# Nanobody substitutions against a response regulator receiver domain

The starting design is a 125-residue nanobody with no well-defined placement on its target, a response regulator receiver domain-containing protein. All structures and outcomes here are computed, and none has been confirmed by experiment.

Target sequence: MRCLLIDDSPRYLRAARALLEREGVAVVGMAQTGEEALARVAELRPDVTLVDINLSGESGFDLARRLTSGQHHDGRPQVILISSHSADDFEDLIESSPAAGFLDKSNLSAAAIASLVGAD

Starting nanobody: EVQLVESGGGLVQPGGSLRLSCAASGFTSFNYAYAWFRQAPGKEREGVSGIRVNNGNTYYADSVKGRFTISSDNAKNTVYLQMNSLRPEDTAVYYCARQRINLYGVLDPSNYSYWGKGTLVTVSS

Predicted starting complex, target first:
Amino acid sequence: MRCLLIDDSPRYLRAARALLEREGVAVVGMAQTGEEALARVAELRPDVTLVDINLSGESGFDLARRLTSGQHHDGRPQVILISSHSADDFEDLIESSPAAGFLDKSNLSAAAIASLVGAD
Amino acid sequence: EVQLVESGGGLVQPGGSLRLSCAASGFTSFNYAYAWFRQAPGKEREGVSGIRVNNGNTYYADSVKGRFTISSDNAKNTVYLQMNSLRPEDTAVYYCARQRINLYGVLDPSNYSYWGKGTLVTVSS
């Protein structure tokens, strides 16, 4: 599984990459902004993209919509929203989101990602 | 307004079968995790079986594996639980539930925001 991480915290990006790679997920890239994220998705074609909902300059909900608007099924990225806050804090935005799932950052793991986006 | 309506409960003899249905209405999308939970008198509510409609993944408590099958009919926005080889210990109120967004832990009741009113299953001679 090839994963792209999007978060405006370099510290979090390093920690999340280390955790996921230890658990067997290939972190193929990282980005700190929405524009960088779009460029890296086009370049790297990840299987899953983790998007922090609190990004500088753009909401992670808006970025998730932009990332999933593609018409190509075989290259369509799966987006998981990540946050330090509960999903309950974002009820309306979640209801309209095309994201495959939502994870609290404290529950990040390879197993959680596979559960949300993987087919067995 | 969103709604989950269970049906198919009843009285059945040990070794018998029942099929529970959960009709979902009012949701913007059916493509989320649904699960059946059950609660016997004097016991905690427990996860029985779950399905992520968006990817087809299914989950079962160890106590029901091989006897129960969860499925969905996306055209009818309905989730089913086929219960075979029923035992007296399967007697409980069965609840259908839906996650607000796909969360990790399909059989964890704390991850569910929408609940039906339940349907009673009694397995007795």

Numbering runs sequentially along each chain, without an antibody scheme. Substitutions are always in the nanobody, and target residues are marked as such. Each variant is compared with the parent sequence, the best design so far, and replaces it only if it improves on it.

## Tyr32→Ile/Asn102→Ser/Leu103→Tyr

Tyr32 lies in CDR1, and Asn102 and Leu103 in CDR3. None has a known partner. Up, down, or flat: where does predicted binding go?

Prediction: Down. The nanobody still finds no reliable pose, so contacts cannot explain the drop.

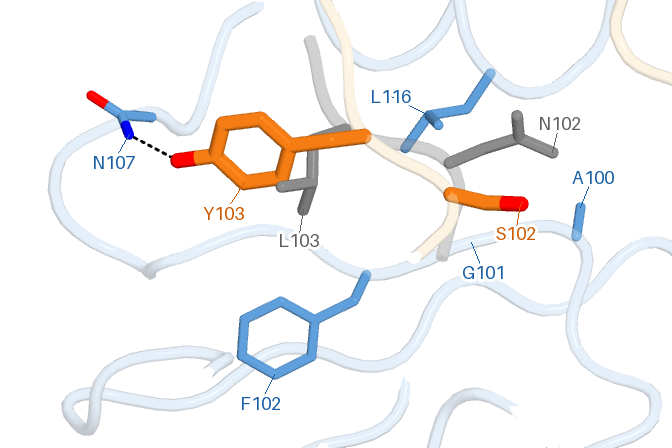
Asn102→Ser/Leu103→Tyr near target Ala100, Gly101 and Phe102, with old side chains gray, new ones orange and target residues blue. These views use one predicted model apiece and draw its polar contacts as dashes; the text follows the consensus of the predictions, so the two can differ.

## Asn57→Tyr/Ile101→Tyr/Leu103→Phe

Aromatic rings replace Asn57 in CDR2 and two aliphatic CDR3 residues, all without assigned contacts. Does this compromise predicted binding?

Prediction: Yes, it does. Rings offer more surface to bury, but no dependable interface emerges.

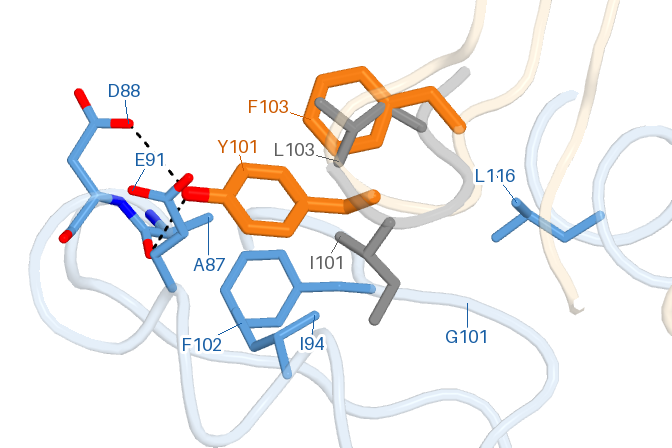
Ile101→Tyr/Leu103→Phe beside target Ala87, Glu91, Ile94 and Phe102.

## Asn55→Gln/Ile101→His/Leu103→Val

The CDR2 amide at 55 lengthens, position 101 turns polar and 103 shrinks, again with no established contacts to lose. Is predicted binding strength sacrificed?

Prediction: No, it is roughly preserved. The pose remains uncertain, and the parent sequence stays.

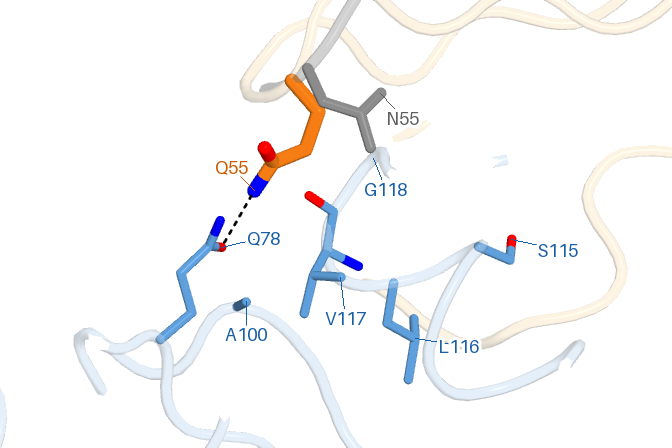
Asn55→Gln beside target Ser115, Leu116, Val117 and Gly118.

## Arg100→Tyr/Ile101→Phe/Tyr104→Phe

CDR3 loses a charge and becomes more aromatic, at positions with no defined partners. Does predicted binding retain, exceed, or fall short of the parent's level?

Prediction: It falls short. With the placement still unresolved, no structural cause can be given.

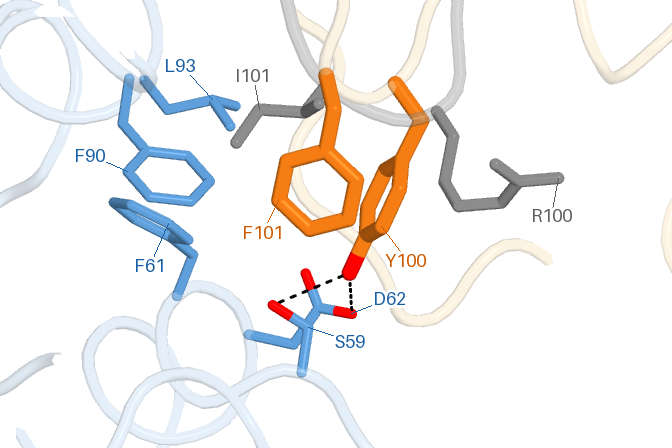
Arg100→Tyr/Ile101→Phe near target Phe61, Phe90 and Leu93, with the old binder laid onto the new pose.

## Arg100→His

Arg100, still without a clear partner, alone gives way to a shorter, mostly neutral ring. Is predicted binding up, down, or flat?

Prediction: Down. No reliable pose appears, so removing the arginine is not enough in itself.

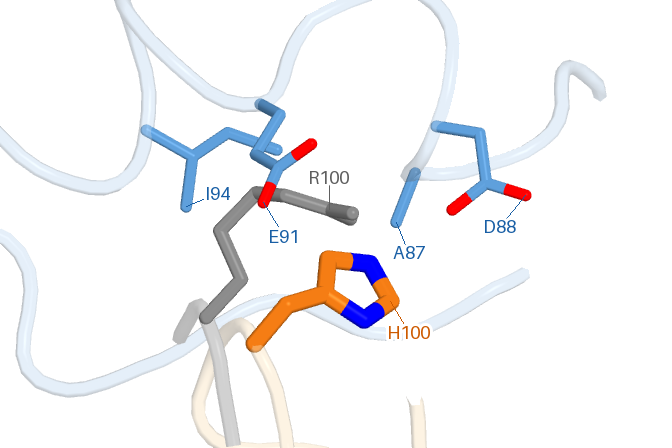
Arg100→His near target Ala87, Asp88, Glu91 and Ile94.

## Arg100→Leu

The same unplaced arginine becomes a branched hydrocarbon. Does this compromise predicted binding relative to the parent sequence?

Prediction: No, it is a large improvement, and this variant becomes the parent sequence. A definite pose emerges, with Leu100 resting against target Ala87, Glu91, Ile94 and Glu95 along a helix. As the only substitution, it earns the credit. An aliphatic chain probably fits Ile94 and the glutamates' carbon stems better than the broad, flat ends of arginine or histidine.

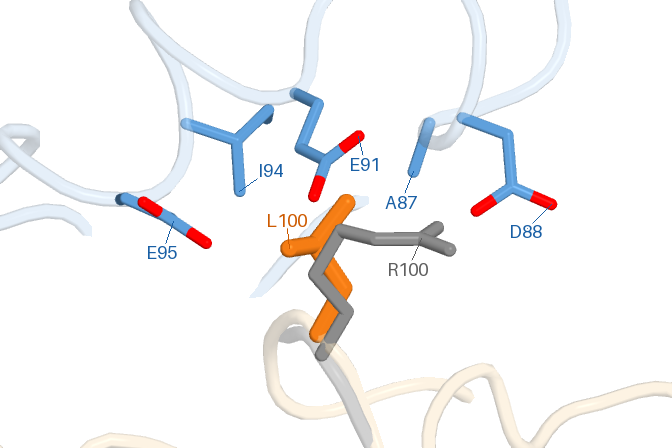
Arg100→Leu beside target Ala87, Glu91, Ile94 and Glu95.

## Asn55→His/Leu100→Lys/Ile101→Phe

Asn55 grazes target Gly118, Leu100 lies on the helix, and Ile101 contacts target Ile94, Gly101 and Phe102. Do these substitutions sacrifice predicted binding strength?

Prediction: No, it is about the same, and the parent sequence stays. The pose shifts. His55 hydrogen-bonds to the backbone of target Ser115 and Gly118, Lys100 forms a salt bridge with target Glu91, and Phe101 covers target Ala87, Glu91 and Ile94. Losses may offset these gains: nanobody Asn31 releases the backbone of target Pro98 and Ala99, and nanobody Tyr114 releases target Glu91.

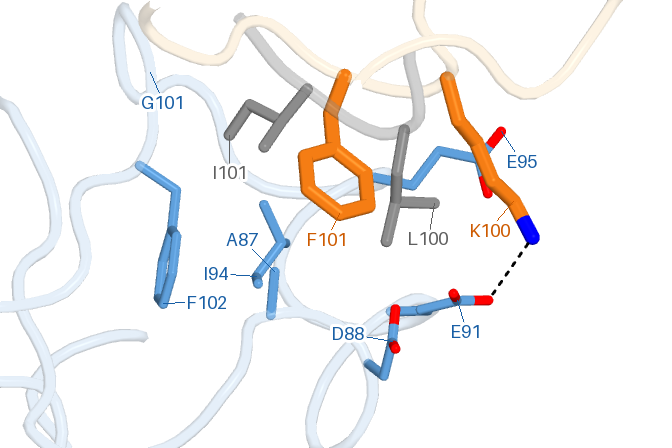
Leu100→Lys/Ile101→Phe beside target Ala87, Glu91, Ile94 and Glu95.

## Asn102→Gln/Ser113→His/Tyr114→Ala

Asn102 hydrogen-bonds to the backbone of target Ala100 and pairs, main chain to main chain, with target strand residue Phe102. Later in CDR3, Ser113 hydrogen-bonds to target Asp88, and Tyr114 to target Glu91 and Glu95. Does the variant retain, exceed, or fall short of the parent's predicted binding?

Prediction: It falls far short, and the pose is no longer reliable. Hydrogen bonds demand precise reach, so lengthening the amide or removing the tyrosine ring could each be responsible, as could the bulkier histidine.

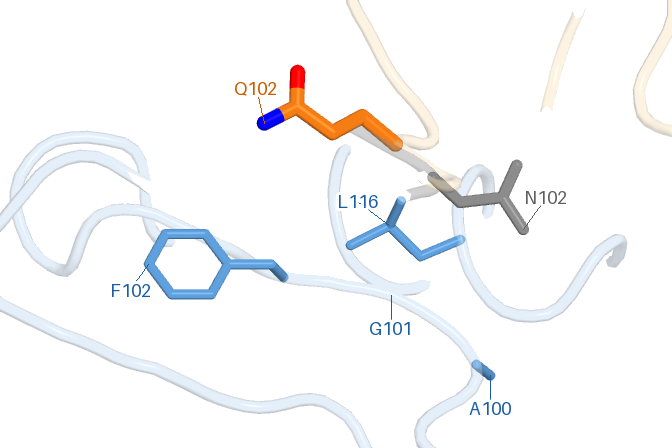
Asn102→Gln near target Ala100, Gly101 and Phe102, with the variant laid onto the earlier design's pose.

## Asn55→His/Leu100→Lys/Leu103→Arg

Asn55 brushes target Gly118, Leu100 sits against the helix, and Leu103 leans on target Phe102. Up, down, or flat for predicted binding?

Prediction: Up, giving a new parent sequence. In a shifted pose, His55 bonds to the backbone of target Ser115 and Gly118, while nanobody Arg52 and Asn57 gain contacts with target Ser115 and Asp120, respectively. Lys100 forms a salt bridge with target Asp92 and lies along target Glu95, its slim chain and charged tip plausibly suiting this acidic helix. Arg103 makes only glancing contacts. The earlier His55/Lys100 variant merely tied, so the residues at 101 and 103 evidently matter too.

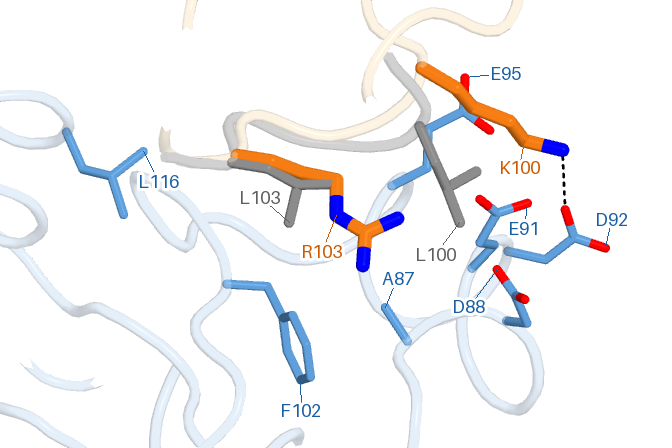
Leu100→Lys/Leu103→Arg near target Glu91, Asp92, Glu95 and Phe102.

## His55→Asn/Lys100→Arg/Arg103→Ser

His55 holds the backbone of target Ser115 and Gly118, Lys100 pairs with target Asp92, and Arg103 skims the surface. Does this set compromise predicted binding?

Prediction: Yes, severely, and the placement becomes uncertain. Positions 55 and 100 revert to their starting residues. Arginine keeps the positive charge, so charge at 100 is not sufficient, though the blame cannot be apportioned.

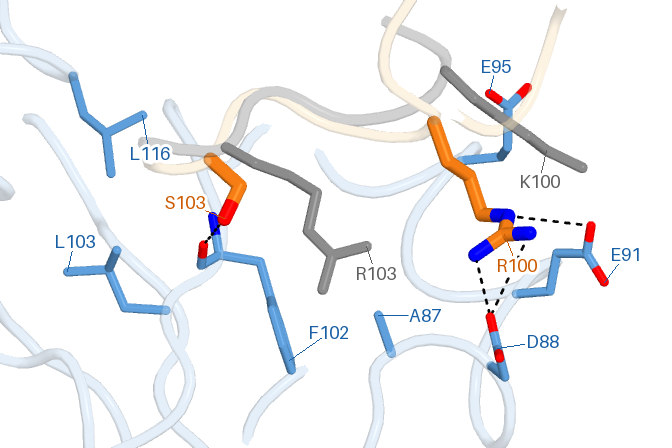
Lys100→Arg/Arg103→Ser near target Glu91, Glu95, Phe102 and Leu116.

## Tyr32→Lys/His55→Asn/Ile101→Leu

Tyr32 just reaches target Glu95, His55 bonds to the backbone near the target's C-terminus, and Ile101 rests on target Ile94 and Glu95. Is predicted binding strength sacrificed?

Prediction: Yes, heavily. Lys32 finds no lasting partner, and Leu101 lies against target Ile94, Ala99, Gly101 and Phe102. Asn55 touches target Gly118 without histidine's hydrogen bonds, and nanobody Asn57 loses its backbone bonds to target Gly118 and Asp120. This loosening of CDR2 probably outweighs a new salt bridge from Lys100 to target Glu91.

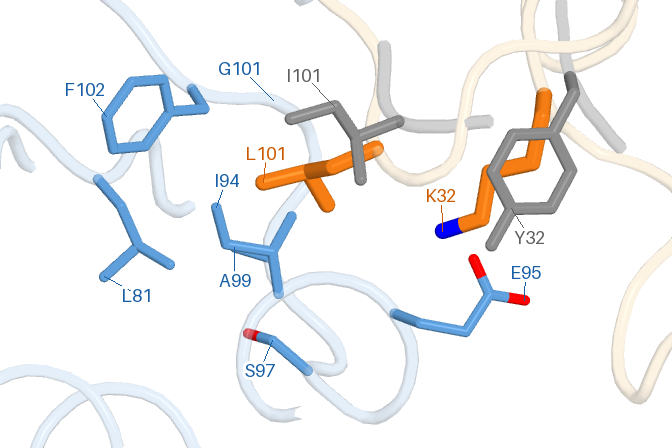
Tyr32→Lys/Ile101→Leu near target Ile94, Glu95, Ala99 and Phe102.

## Lys100→Leu/Arg103→Met/Tyr104→Trp

Lys100 pairs with target Asp92, Arg103 is loosely engaged, and Tyr104 lies on target Ala111, Ala112 and Ser115 in a second helix. Does predicted binding retain, exceed, or fall short of the parent's level?

Prediction: It falls far short. Leu100 recovers its earlier contacts but cannot form a salt bridge, Met103 meets target Ala87, and Trp104 extends to target Asn107. Meanwhile, nanobody Arg52 and Asn57 lose contacts with target Ser115, Gly118 and Asp120. The larger ring may displace CDR2, or the missing charge may be to blame.

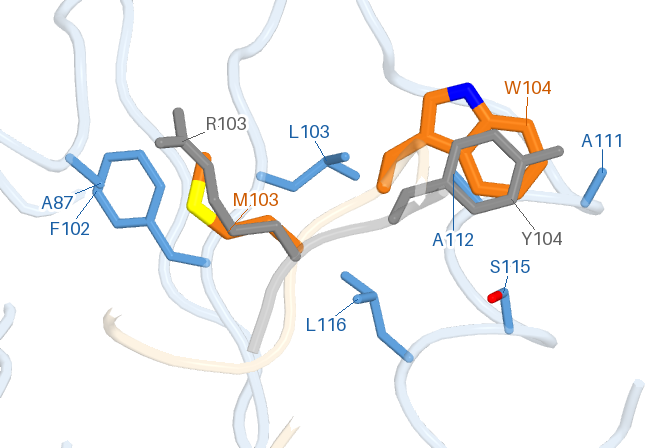
Arg103→Met/Tyr104→Trp near target Ala87, Ala111, Ala112 and Ser115.

## His55→Trp/Tyr104→Val/Ser113→Tyr

His55 bonds to the backbone of target Ser115 and Gly118, Tyr104 covers the second helix, and Ser113 lightly touches target Glu91. Is predicted binding up, down, or flat?

Prediction: Sharply down. Trp55 reaches target Gln78 and trades histidine's hydrogen bonds for bonding to the backbone of target Leu116. Val104 keeps only target Ala112, and Tyr113 has no stable partner. A small, branched side chain likely cannot cover the shallow, alanine-rich surface as tyrosine does.

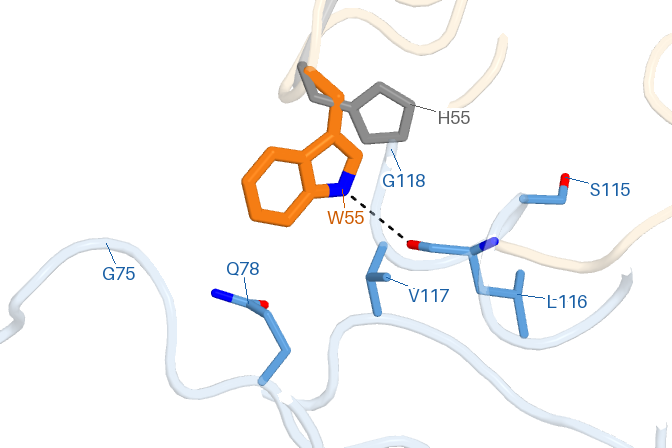
His55→Trp beside target Gln78, Leu116, Val117 and Gly118.

## Asn54→Tyr/Tyr59→His/Tyr104→Val

In CDR2, Asn54 grazes target Leu116, and Tyr59 both lies against and hydrogen-bonds to target Asp120. Tyr104 covers the second helix. Do these substitutions compromise predicted binding?

Prediction: Yes, greatly. Tyr54 only skims target Arg76 and Gln78, the shorter His59 scarcely reaches target Asp120, and nanobody Asn57 loses its backbone bonds. Val104 contacts target Ala112, Ser115 and Leu116. Both Val104 variants fare badly, but both also disturb CDR2, so valine's share is uncertain.

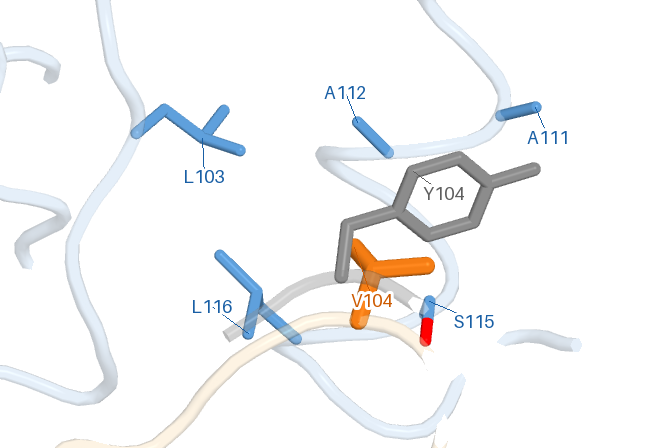
Tyr104→Val beside target Ala112, Ser115 and Leu116.

## Asn57→Gly/Tyr59→Arg/Ile101→Arg

Asn57 bonds to the backbone of target Gly118 and Asp120, and joins Tyr59 in bonding to that aspartate's side chain. Ile101 rests on target Ile94 and Glu95. Does this variant sacrifice predicted binding strength?

Prediction: Yes, by a wide margin, and no dependable pose remains. Although the target is acidic here, added arginines apparently cannot make up for a deleted amide and lost hydrophobic contact.

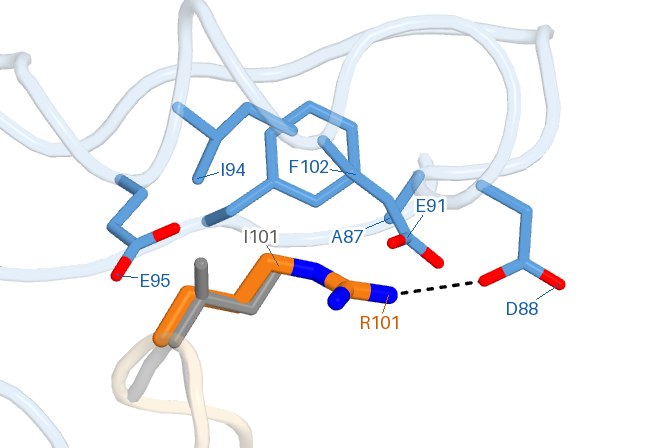
Ile101→Arg near target Glu91, Ile94, Glu95 and Phe102.

## Tyr32→Lys/Ile101→Phe/Arg103→Val

Tyr32 brushes target Glu95, Ile101 contacts target Ile94 and Glu95, and Arg103 touches several residues only lightly. Does the variant retain, exceed, or fall short of the parent's predicted binding?

Prediction: It exceeds it and becomes the parent sequence. Phe101 spreads across target Ala87, Glu91, Ile94, Glu95 and Phe102, and Lys100 adds a salt bridge to target Glu91. Lys32 and Val103 remain marginal. The ring plausibly fills the space between helix and strand, but earlier Phe101 variants brought no gain, so any benefit seems to depend on the accompanying residues.

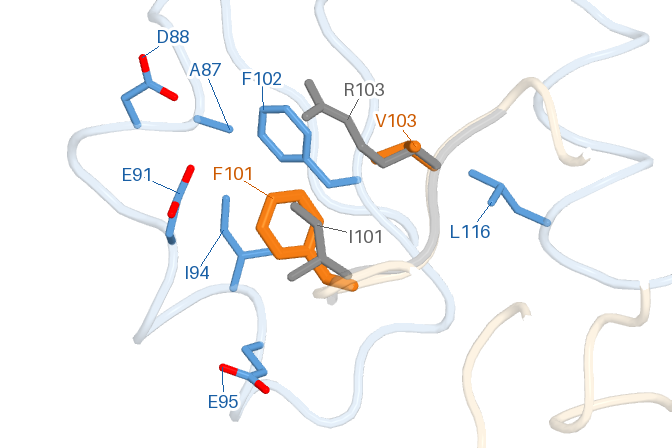
Ile101→Phe/Arg103→Val beside target Ala87, Glu91, Ile94 and Phe102.

## His55→Asn/Lys100→Arg/Val103→Lys

His55 holds the backbone of target Ser115 and Gly118, Lys100 pairs with target Glu91 and Asp92, and Val103 grazes target Phe102 and Leu116. Up, down, or flat for predicted binding?

Prediction: Far down, even though Arg100 keeps those salt bridges and adds target Glu95. Lys103 stays peripheral, and Asn55 makes only faint contact. Nanobody Arg52 no longer presses on target Ser115, and Asn57 releases the backbone of target Asp120. Extra charge pairing apparently does not compensate for a looser CDR2.

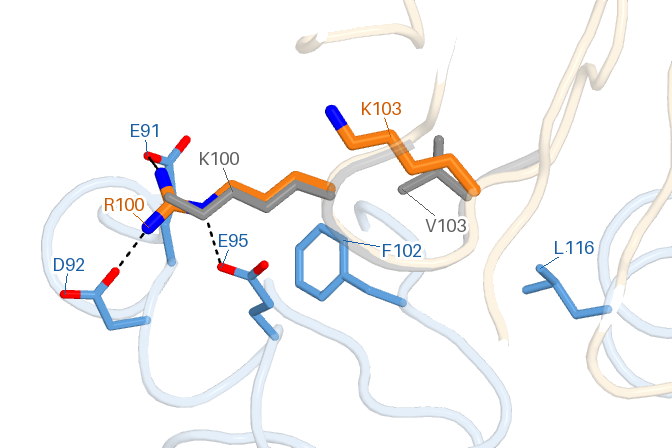
Lys100→Arg/Val103→Lys near target Glu91, Asp92, Glu95 and Phe102.

## The resulting design

The best design overall carries Tyr32→Lys/Asn55→His/Arg100→Lys/Ile101→Phe/Leu103→Val. Its interface is confidently modelled, and its predicted binding is far better than the starting design's.

Final nanobody: EVQLVESGGGLVQPGGSLRLSCAASGFTSFNKAYAWFRQAPGKEREGVSGIRVNHGNTYYADSVKGRFTISSDNAKNTVYLQMNSLRPEDTAVYYCARQKFNVYGVLDPSNYSYWGKGTLVTVSS

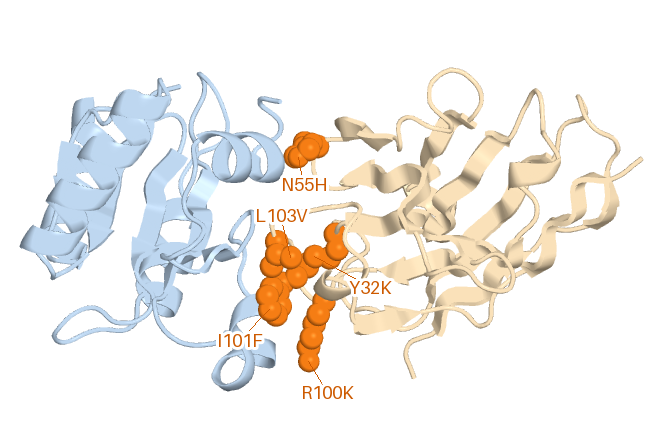
The whole final complex, with the target pale blue, the binder pale orange and side chains that differ from the start as orange spheres.

## What this target wants from a binder

In CDR3, the predictions favor a slim or aliphatic side chain at 100. Leucine establishes the pose, and lysine adds pairing with target Glu91 and Asp92. Position 101 suits a hydrophobic residue, phenylalanine in the best design, spanning target Ile94 and Phe102. Asn102 bonds to the target backbone at the strand edge, and Tyr104 covers target Ala111, Ala112 and Ser115.

In CDR2, the predictions favor hydrogen bonding to the target's C-terminal stretch: Arg52 to target Ser115, His55 to the backbone of target Ser115 and Gly118, and Asn57 and Tyr59 to target Asp120. Positions 32 and 103 contribute little direct contact.

The predictions disfavor arginine or a ring at 100, a charge at 101, resizing Asn102 or Tyr104, and trading CDR2's hydrogen bonds for bulk or salt bridges. Most of these warnings come from combined substitutions, so they are firmer for the pattern than for any single residue.